A Minibinder for a Bacterial Acetyltransferase

A histidine at the end of a helix marks this site on a bacterial acetyltransferase, near a patch of leucine and valine side chains and a beta strand rich in charged residues.

Target sequence: MLSAPAPLSPEHRLDDFACGVDSLDDWLKRRARSNQVSGASRTYVVAERTQVVGYYCLASGALALSDAPALLRRNMPDPVPVAILGRLAIHQAWQGRGVGVALLQDAVLRTLHASEILGIRGLLVHALSAEAKAFYEHHGFVASPTQPMTLILSLKRKVAEHDHK

Starting binder, 87 residues: PSLEELRKIMEDLANELNEKYKDYLFQIDVELDEEEERFNIYVFVWDLRPGVGSVTIFELHVPLDVDVEKLKDRIRELVKEEVEENQ

Predicted complex (target, then binder):
Amino acid sequence: MLSAPAPLSPEHRLDDFACGVDSLDDWLKRRARSNQVSGASRTYVVAERTQVVGYYCLASGALALSDAPALLRRNMPDPVPVAILGRLAIHQAWQGRGVGVALLQDAVLRTLHASEILGIRGLLVHALSAEAKAFYEHHGFVASPTQPMTLILSLKRKVAEHDHK
Amino acid sequence: PSLEELRKIMEDLANELNEKYKDYLFQIDVELDEEEERFNIYVFVWDLRPGVGSVTIFELHVPLDVDVEKLKDRIRELVKEEVEENQ
Repeated sequence: MLSAPAPLSPEHRLDDFACGVDSLDDWLKRRARSNQVSGASRTYVVAERTQVVGYYCLASGALALSDAPALLRRNMPDPVPVAILGRLAIHQAWQGRGVGVALLQDAVLRTLHASEILGIRGLLVHALSAEAKAFYEHHGFVASPTQPMTLILSLKRKVAEHDHK
Repeated sequence: PSLEELRKIMEDLANELNEKYKDYLFQIDVELDEEEERFNIYVFVWDLRPGVGSVTIFELHVPLDVDVEKLKDRIRELVKEEVEENQ
């Protein structure tokens, strides 16, 4: 009975969040709300009732074209404007149940919506472990040739020609 | 259709497409746009071929009384064209 991903809000409970990585637990509990207010990043969560069991955060950024995979360089500005998926973490009790995939898909959709008002061509992540890297590669992310723990997914938006407003 | 009905139909369509095109992952999200009185439909085409590094998102805007069977056929055609272009 998990909620759909939603912006972090005051009614969400963070105190029991434990993903198995102390820095990710501490950031959610100690930094996410202040960053939400300041605009330094945007945190999105899934909750069981109000208890957060998964989160990710987005920020804006840029990737030097020389750091992008070769197939992603064609017809791209330098630097490439990106959204940065800064963190993605799942409560230990919910790992291995598709929540991470659901959060990643939500991040891509929100990045698409942001690209309607800002120049954004892709989603960038810094993997913290080989396991995390494998997760992103399994979902089509490609490692930078110069920064092997930095992975990029290019977004291509197409509006169907028969739709109108 | 209702939003929940359309979401279920689109989920079933995504499953159909995932069975047909093994090098890709398809996901279809549906939003109700109350201001515009329409559904906004996002068809994600995740290209899982090694080294490609892209997802294509088709955006369709359809009226609330959309002909669901025609919508499904349109999505099948968009996906087919995208996959063929990538080959």

Every structure and binding effect described here was predicted by computation, not measured. At the start, the binder's third strand paired with the target strand from Ser154 to Ala160, while aromatic side chains on its second strand rested against the target's helices.

Trial 1. Tyr42Leu/Ile57Tyr/His61Tyr altered both strands. Tyr42 had touched target Leu109 and His113, Ile57 had packed against target Leu112, and His61 had no steady partner. The set seemed to diminish predicted affinity and was dropped. Leu42 kept its neighbours, Tyr57 added hydrogen bonds to target Glu116 and Arg157, and Tyr61 met target His162, so the contacts did not explain the loss.

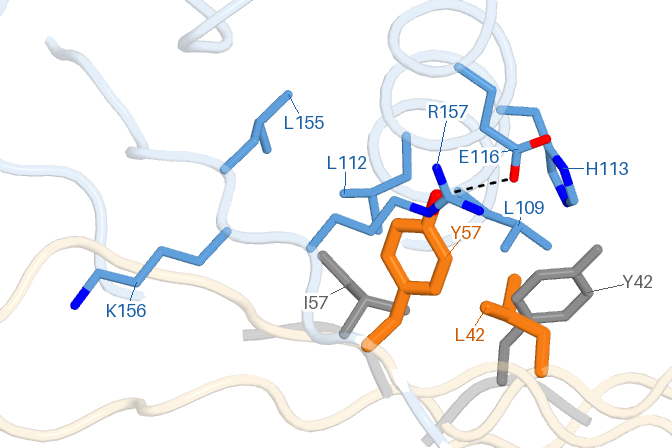
Ile57Tyr and Tyr42Leu near target Leu109, Leu112 and Arg157, with old side chains gray, new ones orange and target residues blue. Only one of the repeated predictions is pictured each time, with dashes for its possible hydrogen bonds; a bond that most other predictions lack is treated as absent in the text.

Trial 2. In Leu25Glu/Leu48Val/Arg74Glu, only loop residue Leu48 had made firm contact, with target His139. The variant was predicted to bind far more loosely than the start. No reliable complex emerged, and no single substitution could be blamed.

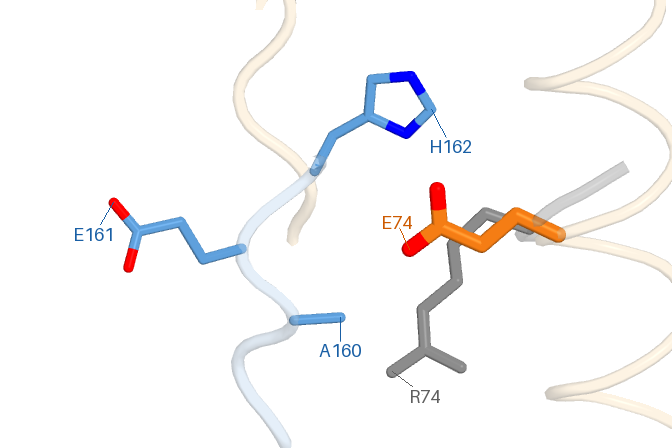
Arg74Glu near target Ala160, Glu161 and His162.

Trial 3. Trp46Phe shrank a second-strand ring that had spanned target Leu104, Gln105, Val108, His139 and Leu153. With it in place, the target was engaged better in the model, and this became the best design so far. Phe46 retained target His139 and Leu153, while binder Leu25 and Gln27 gained contact with that histidine. The smaller ring probably let the first strand settle closer.

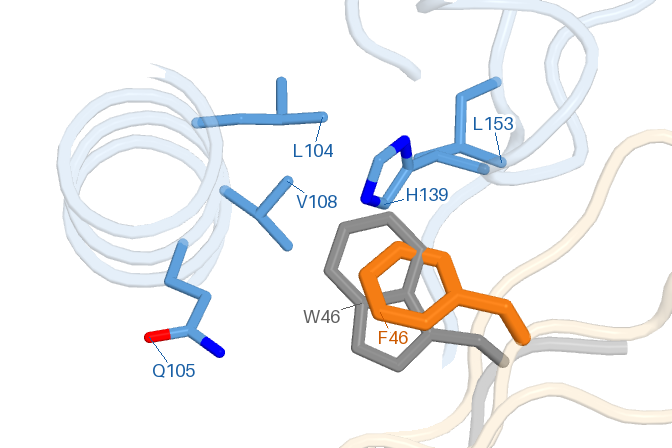
Trp46Phe among target Val108, His139 and Leu153.

Trial 4. Ser54Asp put a charge on a third-strand residue lying against target Ser154. Compared with the best design so far, predicted binding was weaker. Asp54 formed a salt bridge with target Lys156, but binder Thr56 lost that lysine. The ion pair may not have repaid the cost of stripping water from the carboxylate.

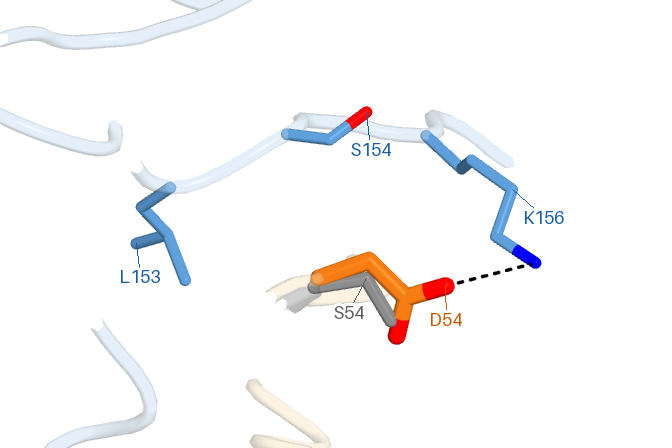
Ser54Asp beside target Ser154 and Lys156.

Trial 5. Ile57Tyr, now alone, replaced a side chain seated on target Val108 and Leu112. It appeared to diminish computed affinity greatly. Tyr57 hydrogen-bonded to target His113, but binder Leu25 and Gln27 lost target His139, suggesting that the bulky ring displaced the sheet.

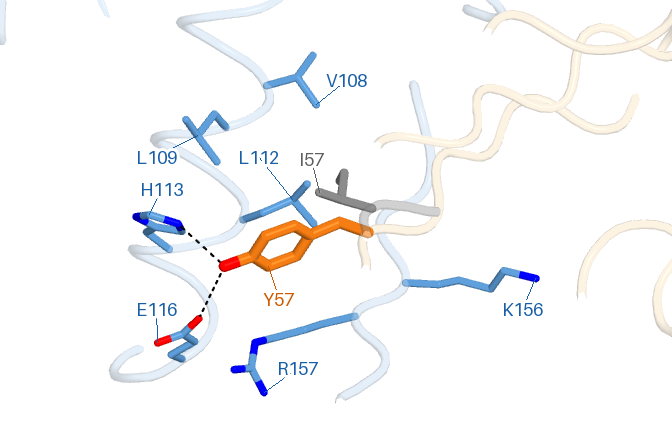
Ile57Tyr near target Val108, Leu112 and His113.

Trial 6. Gly53Phe/Ile57Gln changed the same isoleucine and a glycine whose backbone bonded to target Ser154. This binder was expected to hold the target far more loosely and could not be placed with confidence. Crowding at position 53 or a polar amide on the hydrophobic patch could have been responsible.

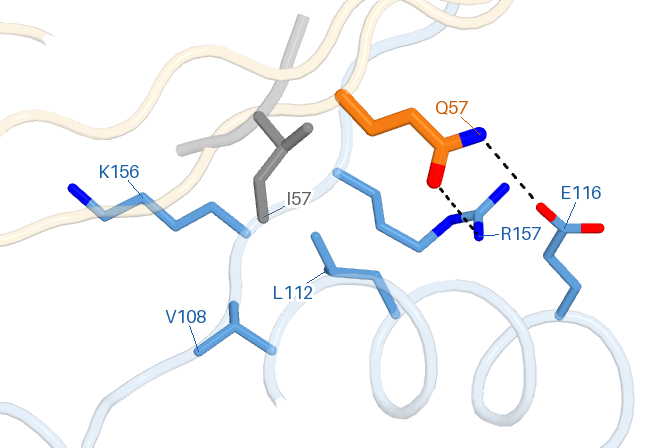
Ile57Gln near target Val108 and Leu112.

Trial 7. Gly53Asp/Glu59Trp/Arg74Leu replaced that glycine, a glutamate paired with target Arg157, and a helix arginine grazing target Glu161. With these in place, modelled engagement was far worse. The binding geometry was uncertain, though losing a salt bridge or disturbing the strand pairing could have contributed.

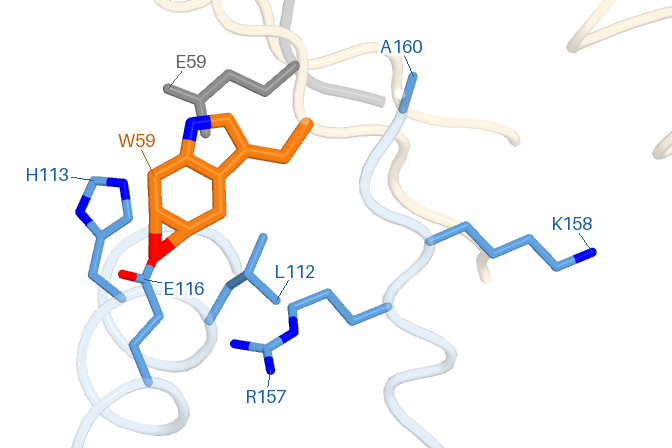
Glu59Trp near target His113, Glu116 and Arg157.

Trial 8. Tyr42Trp/Gly51Ala/Glu59Asn changed residues that had, respectively, touched target Leu109, brushed target Leu71 and Val142, and paired with target Arg157. Against the best design so far, the prediction was weaker binding. Trp42 reached target Lys158 and Asn59 made backbone bonds to target Val159 and Glu161, perhaps too little to offset the lost salt bridge at position 59.

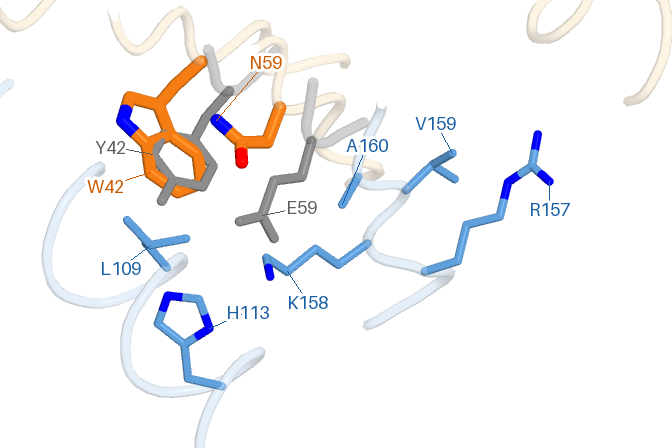
Glu59Asn and Tyr42Trp near target Leu109, Arg157 and Lys158.

Trial 9. Arg38Trp exchanged a second-strand residue with no lasting target contact. It seemed to leave predicted affinity intact and was not kept. The tryptophan found no partner either, which probably explained the indifference.

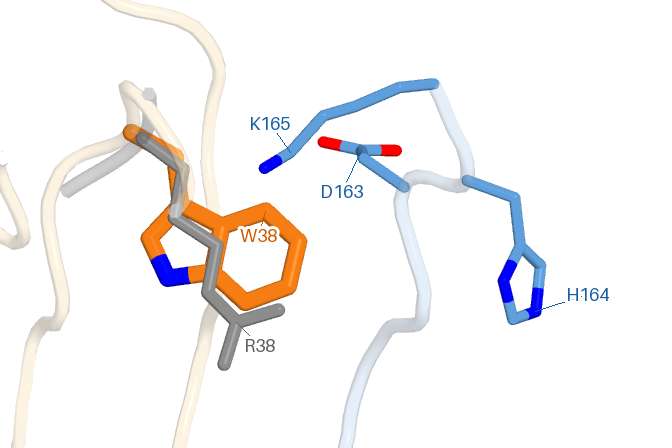
Arg38Trp with target Asp163, His164 and Lys165.

Trial 10. Phe44Tyr/Gly53Gln altered a ring resting on target Gln105 and Val108, together with the strand-pairing glycine. The variant was computed to bind far more loosely, with no dependable arrangement. Every replacement of Gly53 so far had accompanied a large loss, though always alongside other substitutions.

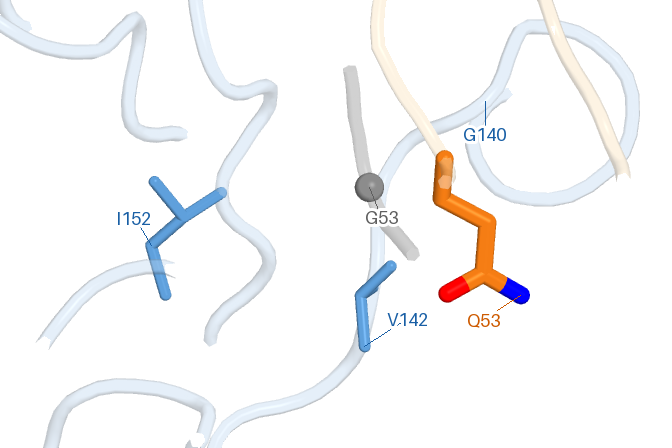
Gly53Gln near target Gly140, Val142 and Ile152.

Trial 11. Phe46Lys/Val55Tyr/Pro63Tyr replaced the ring on target His139, a valine against target Leu153 and Leu155, and a proline without a steady partner. With these in place, predicted engagement was far poorer and no trustworthy complex formed. Charge at position 46 or bulk at 55 plausibly disrupted the nonpolar packing.

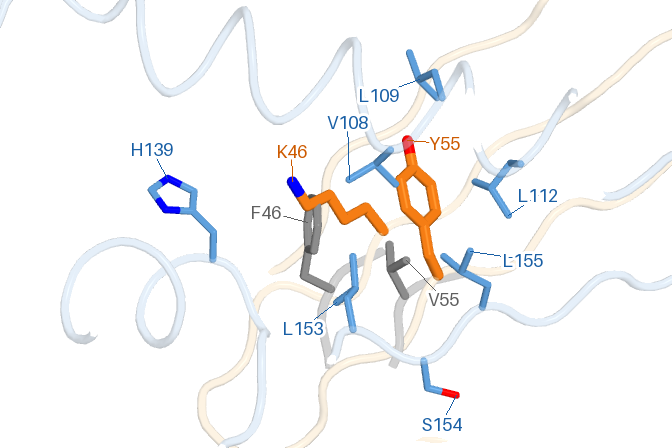
Val55Tyr and Phe46Lys near target His139, Leu153 and Leu155.

Trial 12. Ser54Thr added a methyl group next to target Ser154. Relative to the best design so far, predicted binding was about equivalent, and serine stayed. Thr54 leaned on target Lys156 instead, while binder Phe44 gained target Leu109 and binder Gln27 lost its bond to target His139, apparently an even trade.

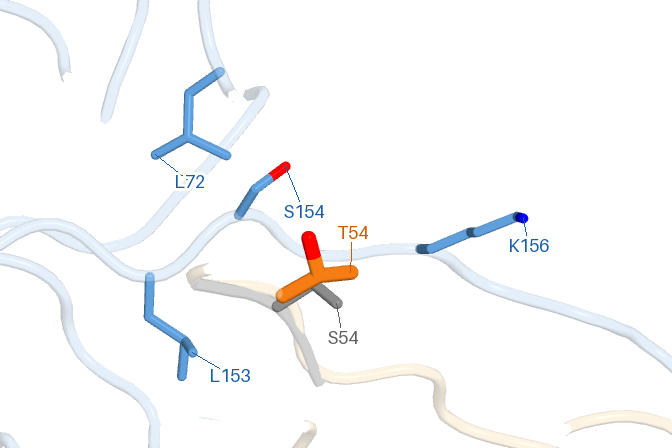
Ser54Thr beside target Ser154 and Lys156.

Trial 13. Arg38Glu/Val52Glu/His61Ser changed the unpartnered arginine, a loop valine skimming target Leu71 and Val142, and a histidine lying on target His162. The set seemed to enhance predicted affinity and was carried forward. Ser61 kept that contact and made backbone bonds to target Glu161 and Asp163, whereas both glutamates hardly reached the target. Longer strand pairing was a likely cause, although no substitution was tested alone.

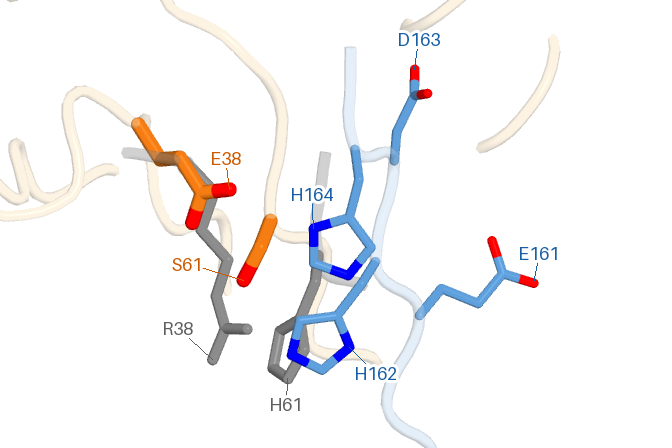
His61Ser and Arg38Glu along target Glu161 to His164.

Trial 14. Phe44Pro/Ser54Glu/Val55Thr replaced the ring on target Gln105 and Val108, the serine facing target Ser154, and the valine among target Val108, Leu153 and Leu155. Binding was predicted to be far looser, with no clear placement. Proline may have broken the second strand, while threonine brought a hydroxyl into nonpolar surroundings.

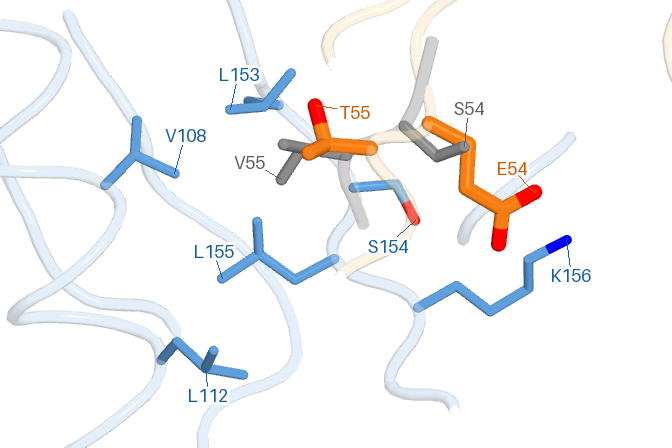
Val55Thr and Ser54Glu near target Leu153, Ser154 and Leu155.

Trial 15. Asp29Arg/Ile57Val changed a first-strand aspartate just within reach of target Gln105 and the isoleucine, by now on target Val108, Leu109 and Leu112. With the pair in place, modelled engagement improved, and both were kept. Val57 held both leucines and the existing backbone bonds to target Arg157 and Val159, while Arg29 only brushed the target. Binder Pro63 gained target Lys165. Valine may have fitted more easily, but its share could not be separated from that of the charge reversal.

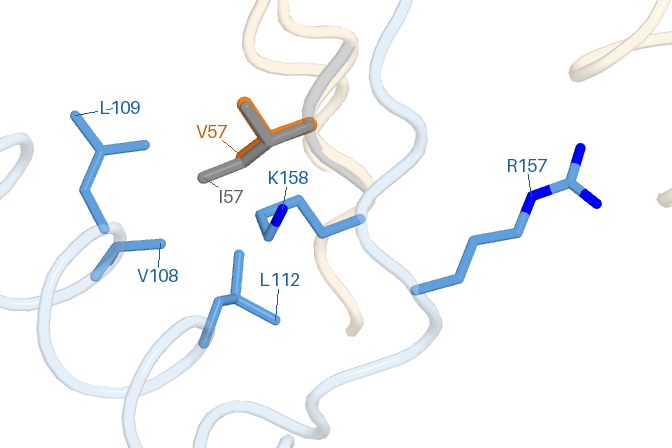
Ile57Val near target Val108, Leu109 and Leu112.

Trial 16. Glu38Leu/Val55Lys replaced a glutamate lacking steady contact and the valine among target Val108, Leu153 and Leu155. Against the best design so far, computed binding was far weaker, and the complex was ill defined. Since position 38 had tolerated very different side chains, a lysine buried at 55 was the likelier cause.

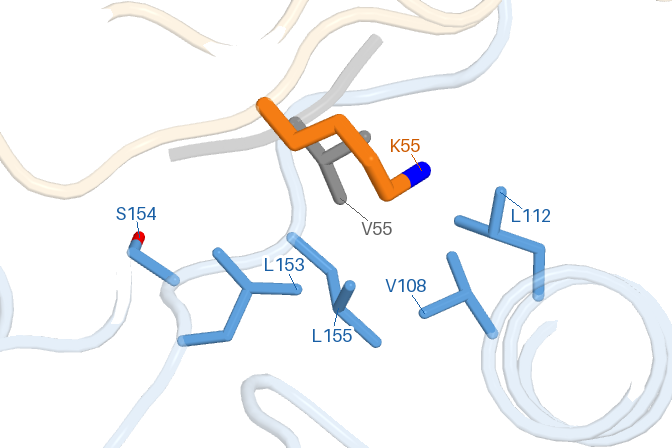
Val55Lys near target Val108, Leu153 and Leu155.

The best design overall came from trial 15 and carried Asp29Arg/Arg38Glu/Trp46Phe/Val52Glu/Ile57Val/His61Ser. It was predicted to bind far better than the start, through a confidently modelled interface.

Final sequence: PSLEELRKIMEDLANELNEKYKDYLFQIRVELDEEEEEFNIYVFVFDLRPGEGSVTVFELSVPLDVDVEKLKDRIRELVKEEVEENQ

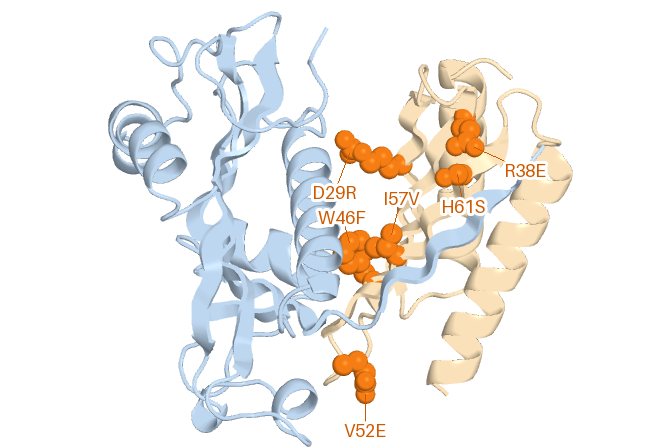
The final complex, with the target pale blue, the binder pale orange and side chains that differ from the start as orange spheres.

The predictions favored a binder whose residues 53 to 61 paired, backbone to backbone, with target Ser154 to Asp163. Compact nonpolar side chains suited this strand, with Val55 on target Val108, Leu153 and Leu155, and Val57 on target Leu109 and Leu112. Alongside, binder Tyr42 and Phe44 covered the same helix, and phenylalanine was preferred to tryptophan at position 46, sharing target His139 with binder Leu25 and Gln27. Complementary charges completed the interface, including binder Glu59 with target Lys158, and binder Glu82 and Glu85 with target Arg157.

The predictions most directly disfavored tyrosine at binder position 57 and aspartate at 54. On the less certain evidence of combined substitutions, they also favored serine at 61, keeping Gly53, Phe44 and Glu59, and avoiding charge at 46 or a bulky, polar or charged side chain at 55.